User: A phenylalanine on one of the target's helices sits against several nanobody side chains at once. What surrounds it? The target is an antibiotic biosynthesis monooxygenase from an Actinomycetota bacterium.

Target sequence: MIVSSVYRVNSDDVEEFYSLSKKWLSGLANLPGWISGNVARSVDEVDTWLINQNWVDAGSCRRGLSSSELRPTAFTLAKWMTSDVSTFETLITANTSGVVEFKSDRAFDADTFSLGNNNLDED

Starting nanobody, numbered sequentially: QVQLQESGGGLVQAGGSLRLSCVASGRITDNAIDVWFRQAPGKERKFVAAILGEMIKYAESVKGRFTISRDNAKNTVHLQMNSLKPEDTAVYYCHSLDLEPVESYWGKGTQVTVSS

Co-folded model of the target and the binder:
């Protein structure tokens, strides 16, 4: 499960945003099912930041992000949010050690998309 | 599918009051962060107020004049705006970030115009 969110942070707020986003990710990293995360600044767009998160599955993601201990931090970060919050089911991960594929956790109709992409014979 | 619809905008004289409402046409949990933003013509969108359960935050420019509240039974967020000033003139957008599941929704906006 991948969570991606984009923030607009003016230069006066950068130190506060950096500190809060670090605190948030550090807290999330202690929760079951966390894999990794990033706070990043855009090289192409002024005042634009990304927070990216990787979780083992949707259930761990929902439980982790609903944690009462972390809600005040998430609430404060909301003042910089844009329209770019997105959640994704992770199907393939790769690194220098190799490629790992994941089974879809979505309903049968959602799994049809994955099967359709792998079933090029339908064309 | 959740859709947000703002209402309660309009034209009002300075010193007057308006009450904005944001109604969700689907289920949003009480774990959602609800935020009002505003955007004046030619300006960047700016934070106004946020609510999550008992946690409330205001932009400094509206503290003491605006009040955010949530009616969970009606799935509605309100922004009571008192002592309105011409600088409050903007399109007001509601935003809801549901934390279970994590999904983000935006309304289409409602115009507020404060005449001097």
């Amino acid at each position: 499960m991948i969570v991606s969110s984009v923030y607009r942070v003016n230069s006066d707020d950068v130190e506060e945003f950096y500190s809060l986003s670090k605190k948030w990710l550090s807290g999330l990293a202690n929760l079951p099912g966390w894999i990794s995360g990033n706070v990043a600044r855009s090289v192409d767009e002024v005042d634009t930041w990304l927070i990216n998160q990787n979780w083992v599955d949707a259930g761990s993601c929902r439980r982790g992000l609903s944690s009462s201990e972390l809600r005040p931090t998430a609430f404060t970060l909301a003042k910089w949010m844009t329209s770019d919050v997105s959640t994704f089911e992770t199907l393939i991960t790769a690194n220098t050690s190799g490629v790992v594929e994941f089974k879809s956790d979505r309903a049968f109709d959602a799994d049809t998309f994955s099967l359709g992409n792998n079933n090029l014979d339908e064309d | 599918q959740v859709q947000l619809q703002e209402s309660g905008g309009g034209l009002v004289q300075a010193g007057g009051s308006l009450r904005l409402s944001c109604v969700a046409s689907g289920r949003i949990t009480d774990n959602a962060i609800d935020v009002w933003f505003r955007q004046a013509p030619g300006k960047e969108r700016k934070f106004v107020a946020a609510i999550l359960g008992e946690m409330i935050k205001y932009a400094e420019s509206v503290k003491g004049r605006f009040t955010i509240s949530r009616d969970n039974a009606k799935n509605t967020v309100h922004l009571q705006m008192n002592s309105l000033k011409p600088e409050d003139t903007a399109v007001y957008y509601c935003h809801s970030l549901d934390l279970e599941p994590v999904e983000s929704y935006w309304g289409k906006g409602t115009q507020v115009t404060v005449s001097s």

Model: That is the target's F75, covered by the binder's I33, A50, L52, M55 and K57, with the target's R71 nearby. The binder's CDR3 runs from the target's R62, L65 and S66 to a loop spanning M81 to V85. All structures and outcomes here are computed, with binding judged from scores of predicted interfaces and never measured.

User: The first round mutates the binder's CDR3 with S104D. What happens?

Model: Predicted affinity decreases. S104 rests against the target's V85, whereas the aspartate variant yields no reliable model of the complex. A negative charge may be awkward beside that valine and the target's acidic D84.

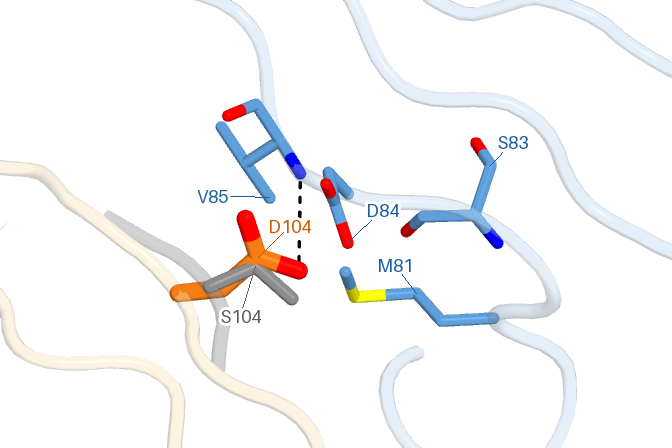
S104D near the target's M81, D84 and V85, with the old side chain gray, the new one orange and target residues blue. These views use one predicted model apiece and draw its polar contacts as dashes; only those that persist from model to model count as bonds in the text.

User: What about L52E, in CDR2?

Model: Predicted affinity holds steady. Leucine lies against the target's R71 and F75; glutamate keeps the F75 contact and forms a salt bridge with R71. The charge pair may only offset the lost hydrophobic surface. The starting design remains the running best.

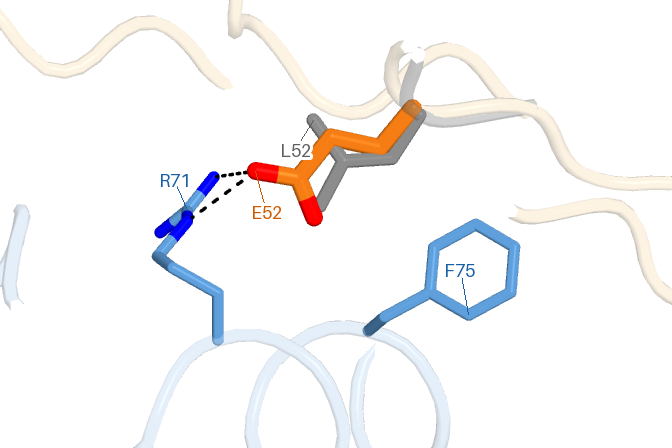
L52E with the target's R71 and F75.

User: And E100N, in CDR3?

Model: It is level by the score and is not kept. Both side chains lean on the target's R62, so the negative charge seems dispensable here.

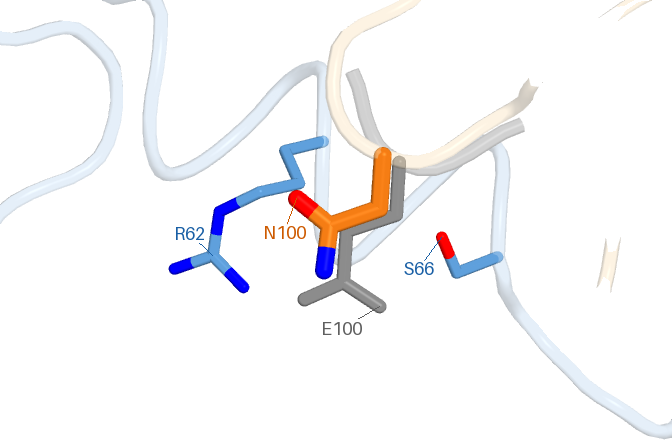
E100N beside the target's R62 and S66.

User: How does M55F+L99V+S104Y fare, across CDR2 and CDR3?

Model: It is a far poorer predicted binder. Originally M55 touches the target's R71, P72 and F75, the L99 backbone hydrogen-bonds to the target's S66, and S104 meets the target's V85. The variant cannot be placed with confidence, and no single mutation can be blamed.

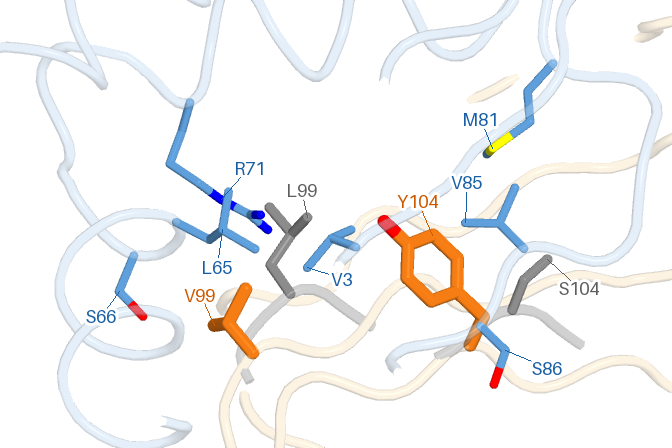
S104Y and L99V near the target's L65, S66 and V85.

User: What does L52Y do?

Model: Predicted affinity decreases sharply. Leucine's fit against the target's R71 and F75 gives way to an uncertain binding arrangement. Since glutamate is tolerated, the rigid ring may simply be too bulky.

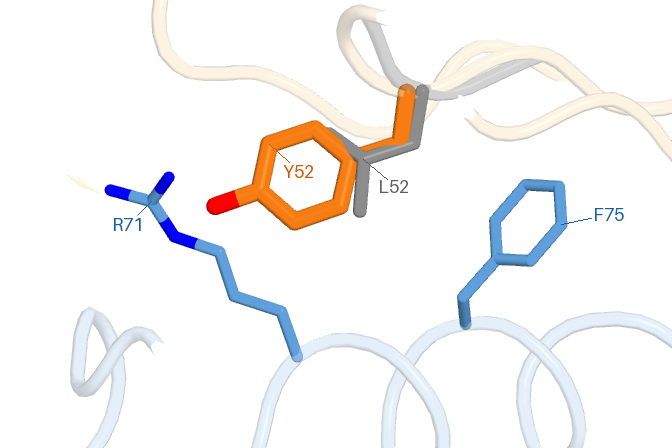
L52Y beside the target's R71 and F75.

User: And G53D, next door?

Model: It is expected to make little difference. Glycine has no lasting contact, while aspartate forms a salt bridge with the target's R71. Exposed salt bridges compete with water, which may be why this one adds nothing. The starting design stays.

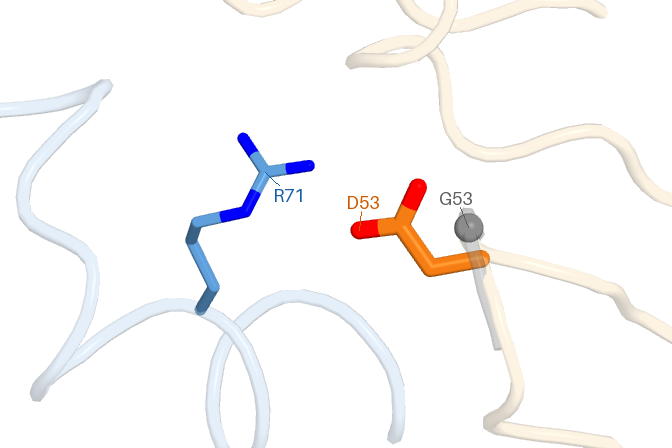
G53D with the target's R71.

User: What comes of S104P?

Model: This mutation is expected to hurt. Serine touches the target's V85, but with proline no dependable pose emerges. Proline removes a hydroxyl and a backbone NH and restricts the chain, any of which could disturb this end of CDR3.

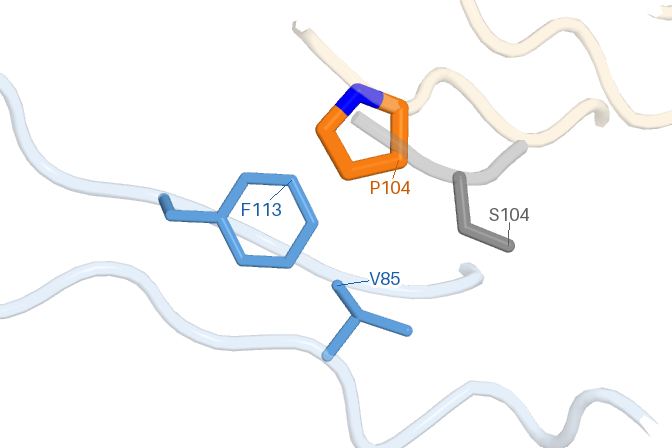
S104P near the target's V85 and F113.

User: How about L99W, in CDR3?

Model: Predicted affinity increases. Leucine's backbone hydrogen bond to the target's S66 is traded for tryptophan packing against the target's L65, and the binder's S104 gains hydrogen bonds to the target's D84 and V85 backbone. The broad ring probably suits this hydrophobic patch. L99W becomes the running best.

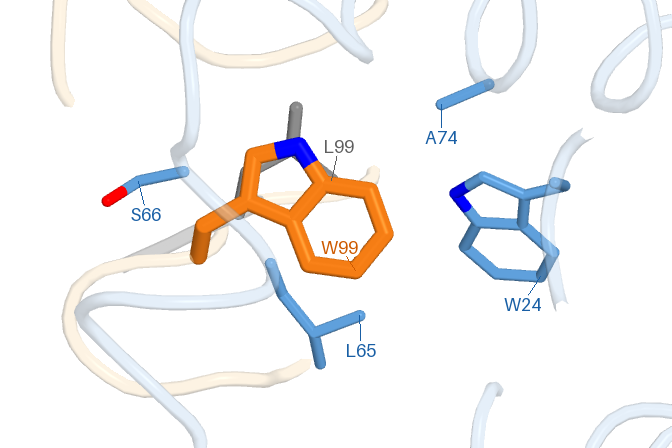
L99W among the target's W24, L65, S66 and A74.

User: On that background, what does K57D+L97Y+P101E do?

Model: The combination is superior by the score. In CDR2, D57 keeps lysine's contact with the target's F75, loses the one with T76, and removes a positive charge that started out near the target's K79. In CDR3, L97 touches the target's M81 and V85, whereas Y97 lies against A78 and M81 and hydrogen-bonds to the M81 backbone. E101 forms a salt bridge with the target's R62, where proline had no steady partner.

The binder's W99 also gains the target's W24, M81 and V85. Better charge matching and packing may both contribute, but the credit cannot be divided. All three mutations join the running best.

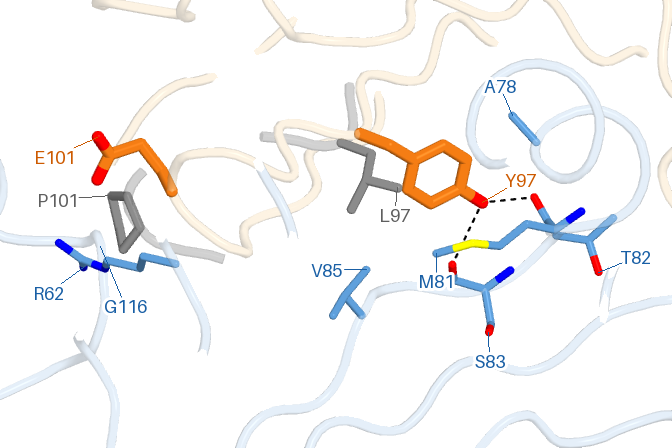
L97Y and P101E with the target's R62, A78, M81 and V85.

User: What about H95Y+Y97K+E101L, all in CDR3?

Model: Predicted affinity decreases steeply. Y95 reaches the target's M81, where histidine only grazes S83 and D84. But K97 loses tyrosine's contacts with the target's A78 and M81, L101 gives up the salt bridge to R62, and the binder's W99 leaves M81 and V85. These losses plausibly outweigh the gain, though their shares are unknown.

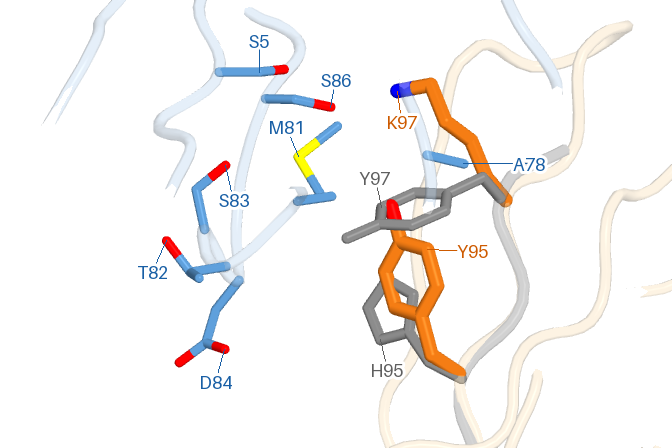
Y97K and H95Y near the target's A78, M81, D84 and S86.

User: And L52V+I56Y+E100Y, spanning CDR2 and CDR3?

Model: That set is far inferior by the score, and its pose is unreliable. In the running best, L52 sits firmly against the target's R71 and F75, while I56 only brushes F75 and E100 scarcely reaches R62 and S66. Position 52 has the most contact to lose, but this round cannot isolate it.

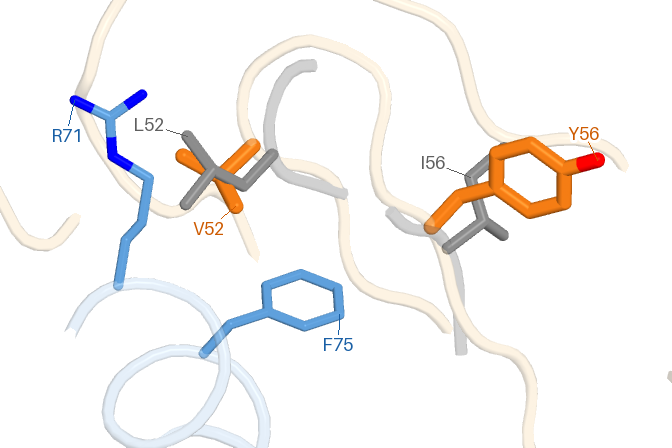
L52V and I56Y beside the target's R71 and F75.

User: What does E54T do in CDR2?

Model: It gives a poorer predicted binder. Neither side chain touches the target consistently, and the binder's S104, over in CDR3, loses the target's V85. The contacts offer no clear explanation.

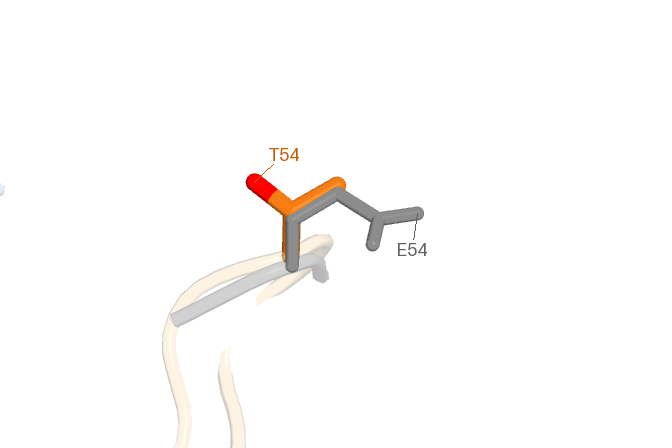
E54T, with no target residue close enough to be drawn.

User: How does Y97R fare?

Model: It is expected to hurt badly. Arginine lies against the target's M81 and V85 but lacks tyrosine's A78 contact and hydrogen bond. The binder's W99 loses M81 and V85, and its V102 loses the target's V3. A long, charged side chain seems to disrupt this hydrophobic cluster.

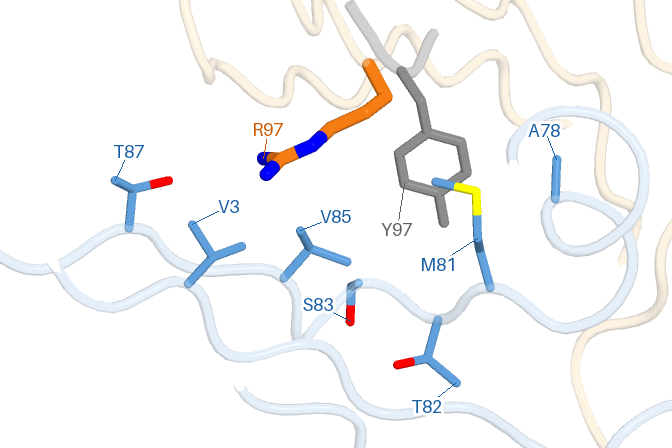
Y97R among the target's V3, A78, M81 and V85.

User: And H95S?

Model: Predicted affinity is essentially unchanged, and histidine stays. It only skims the target's S83 and D84, and serine does the same at M81. The binder's S104 loses its hydrogen bonds to the target's D84 and V85, suggesting those bonds are not essential.

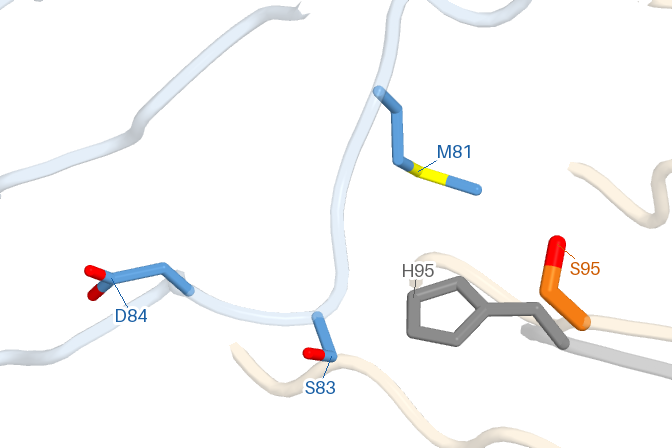
H95S near the target's M81, S83 and D84.

User: What about L52V+Y97R+E101L?

Model: The result is a much poorer predicted binder. V52 retains the target's R71 and F75. R97 trades tyrosine's contacts for a hydrogen bond to the target's S5 and packing on M81 and V85, while L101 cannot keep the R62 salt bridge. Y97R is very costly alone, so this says little about the other two.

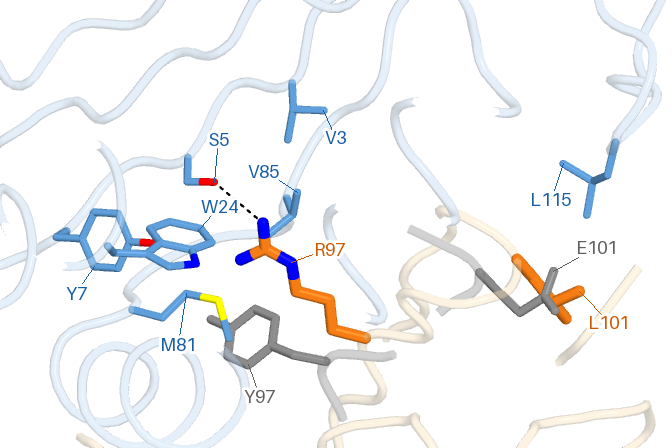
Y97R and E101L with the target's V3, S5, M81 and V85.

User: Then what does L52V do by itself?

Model: Predicted affinity decreases greatly. Valine keeps the target's F75 but, unlike leucine, misses R71 here. In CDR3, Y97 loses its hydrogen bond and W99 loses the target's M81 and V85. Valine is shorter than leucine or glutamate and branches close to the backbone, which may shift how the whole nanobody sits.

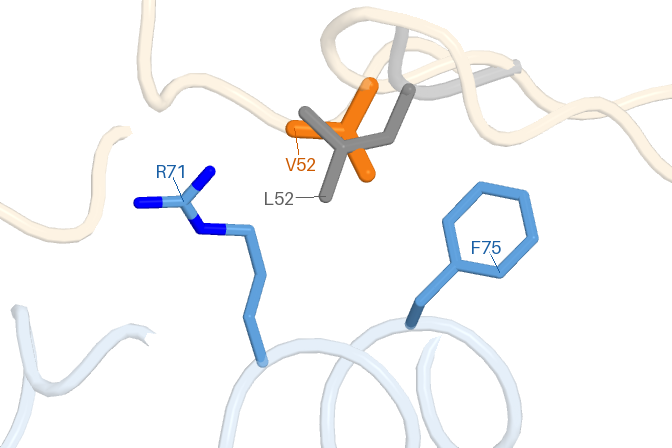
L52V with the target's R71 and F75.

User: And Y97V?

Model: This one is expected to help. Valine keeps the target's M81, giving up tyrosine's A78 contact and hydrogen bond. The binder's W99 loses M81, but H95 now packs against it and hydrogen-bonds to the target's D84, and E100 reaches the target's S66. A compact, nonpolar side chain may let its neighbors settle closer. Y97V enters the running best.

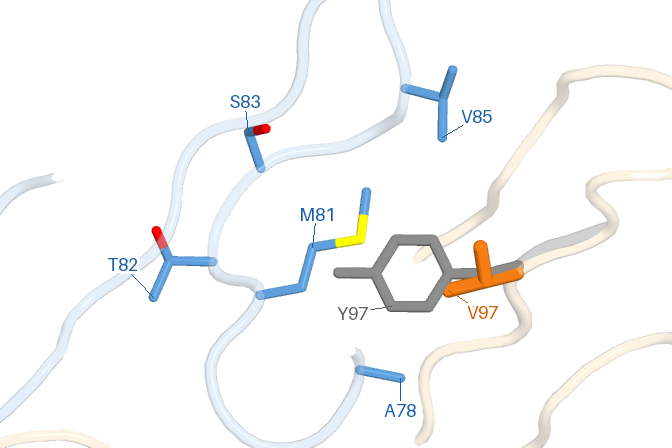
Y97V among the target's A78, M81 and V85.

User: Which design comes out best overall?

Model: The one carrying K57D+L97V+L99W+P101E relative to the start. It is a far better predicted binder, with a confidently modelled interface.

Final nanobody: QVQLQESGGGLVQAGGSLRLSCVASGRITDNAIDVWFRQAPGKERKFVAAILGEMIDYAESVKGRFTISRDNAKNTVHLQMNSLKPEDTAVYYCHSVDWEEVESYWGKGTQVTVSS

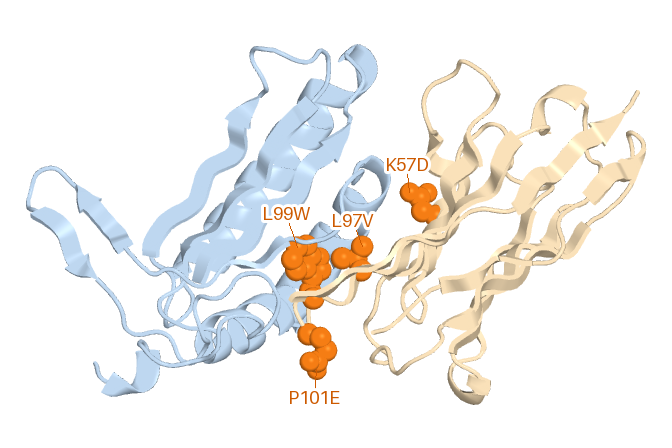
The final complex, with the target pale blue, the binder pale orange and side chains that differ from the start as orange spheres.

User: So what does this target want from a binder?

Model: The predictions favor covering two hydrophobic areas. Around the target's F75, the binder supplies I33, A50, L52 and M55. Position 52 seems to need medium size and enough reach: leucine or glutamate serves, while valine and tyrosine are strongly disfavored.

In the second area, the predictions favor tryptophan at binder position 99, against the target's V3, W24, L65 and V85, with the binder's V102 packing alongside. Position 97, facing the target's M81, does best with valine; avoid arginine there, and probably lysine, which appears only in combination. Keep serine at 104, beside the target's D84 and V85, over aspartate or proline.

Acidic side chains plausibly suit the target's basic residues, but the binder's D57 and E101 are supported only as part of a group, and E54 is favored over threonine for unclear reasons. Adding a salt bridge to the target's R71 from position 52 or 53 brings no predicted gain, so preserving the hydrophobic fit comes first.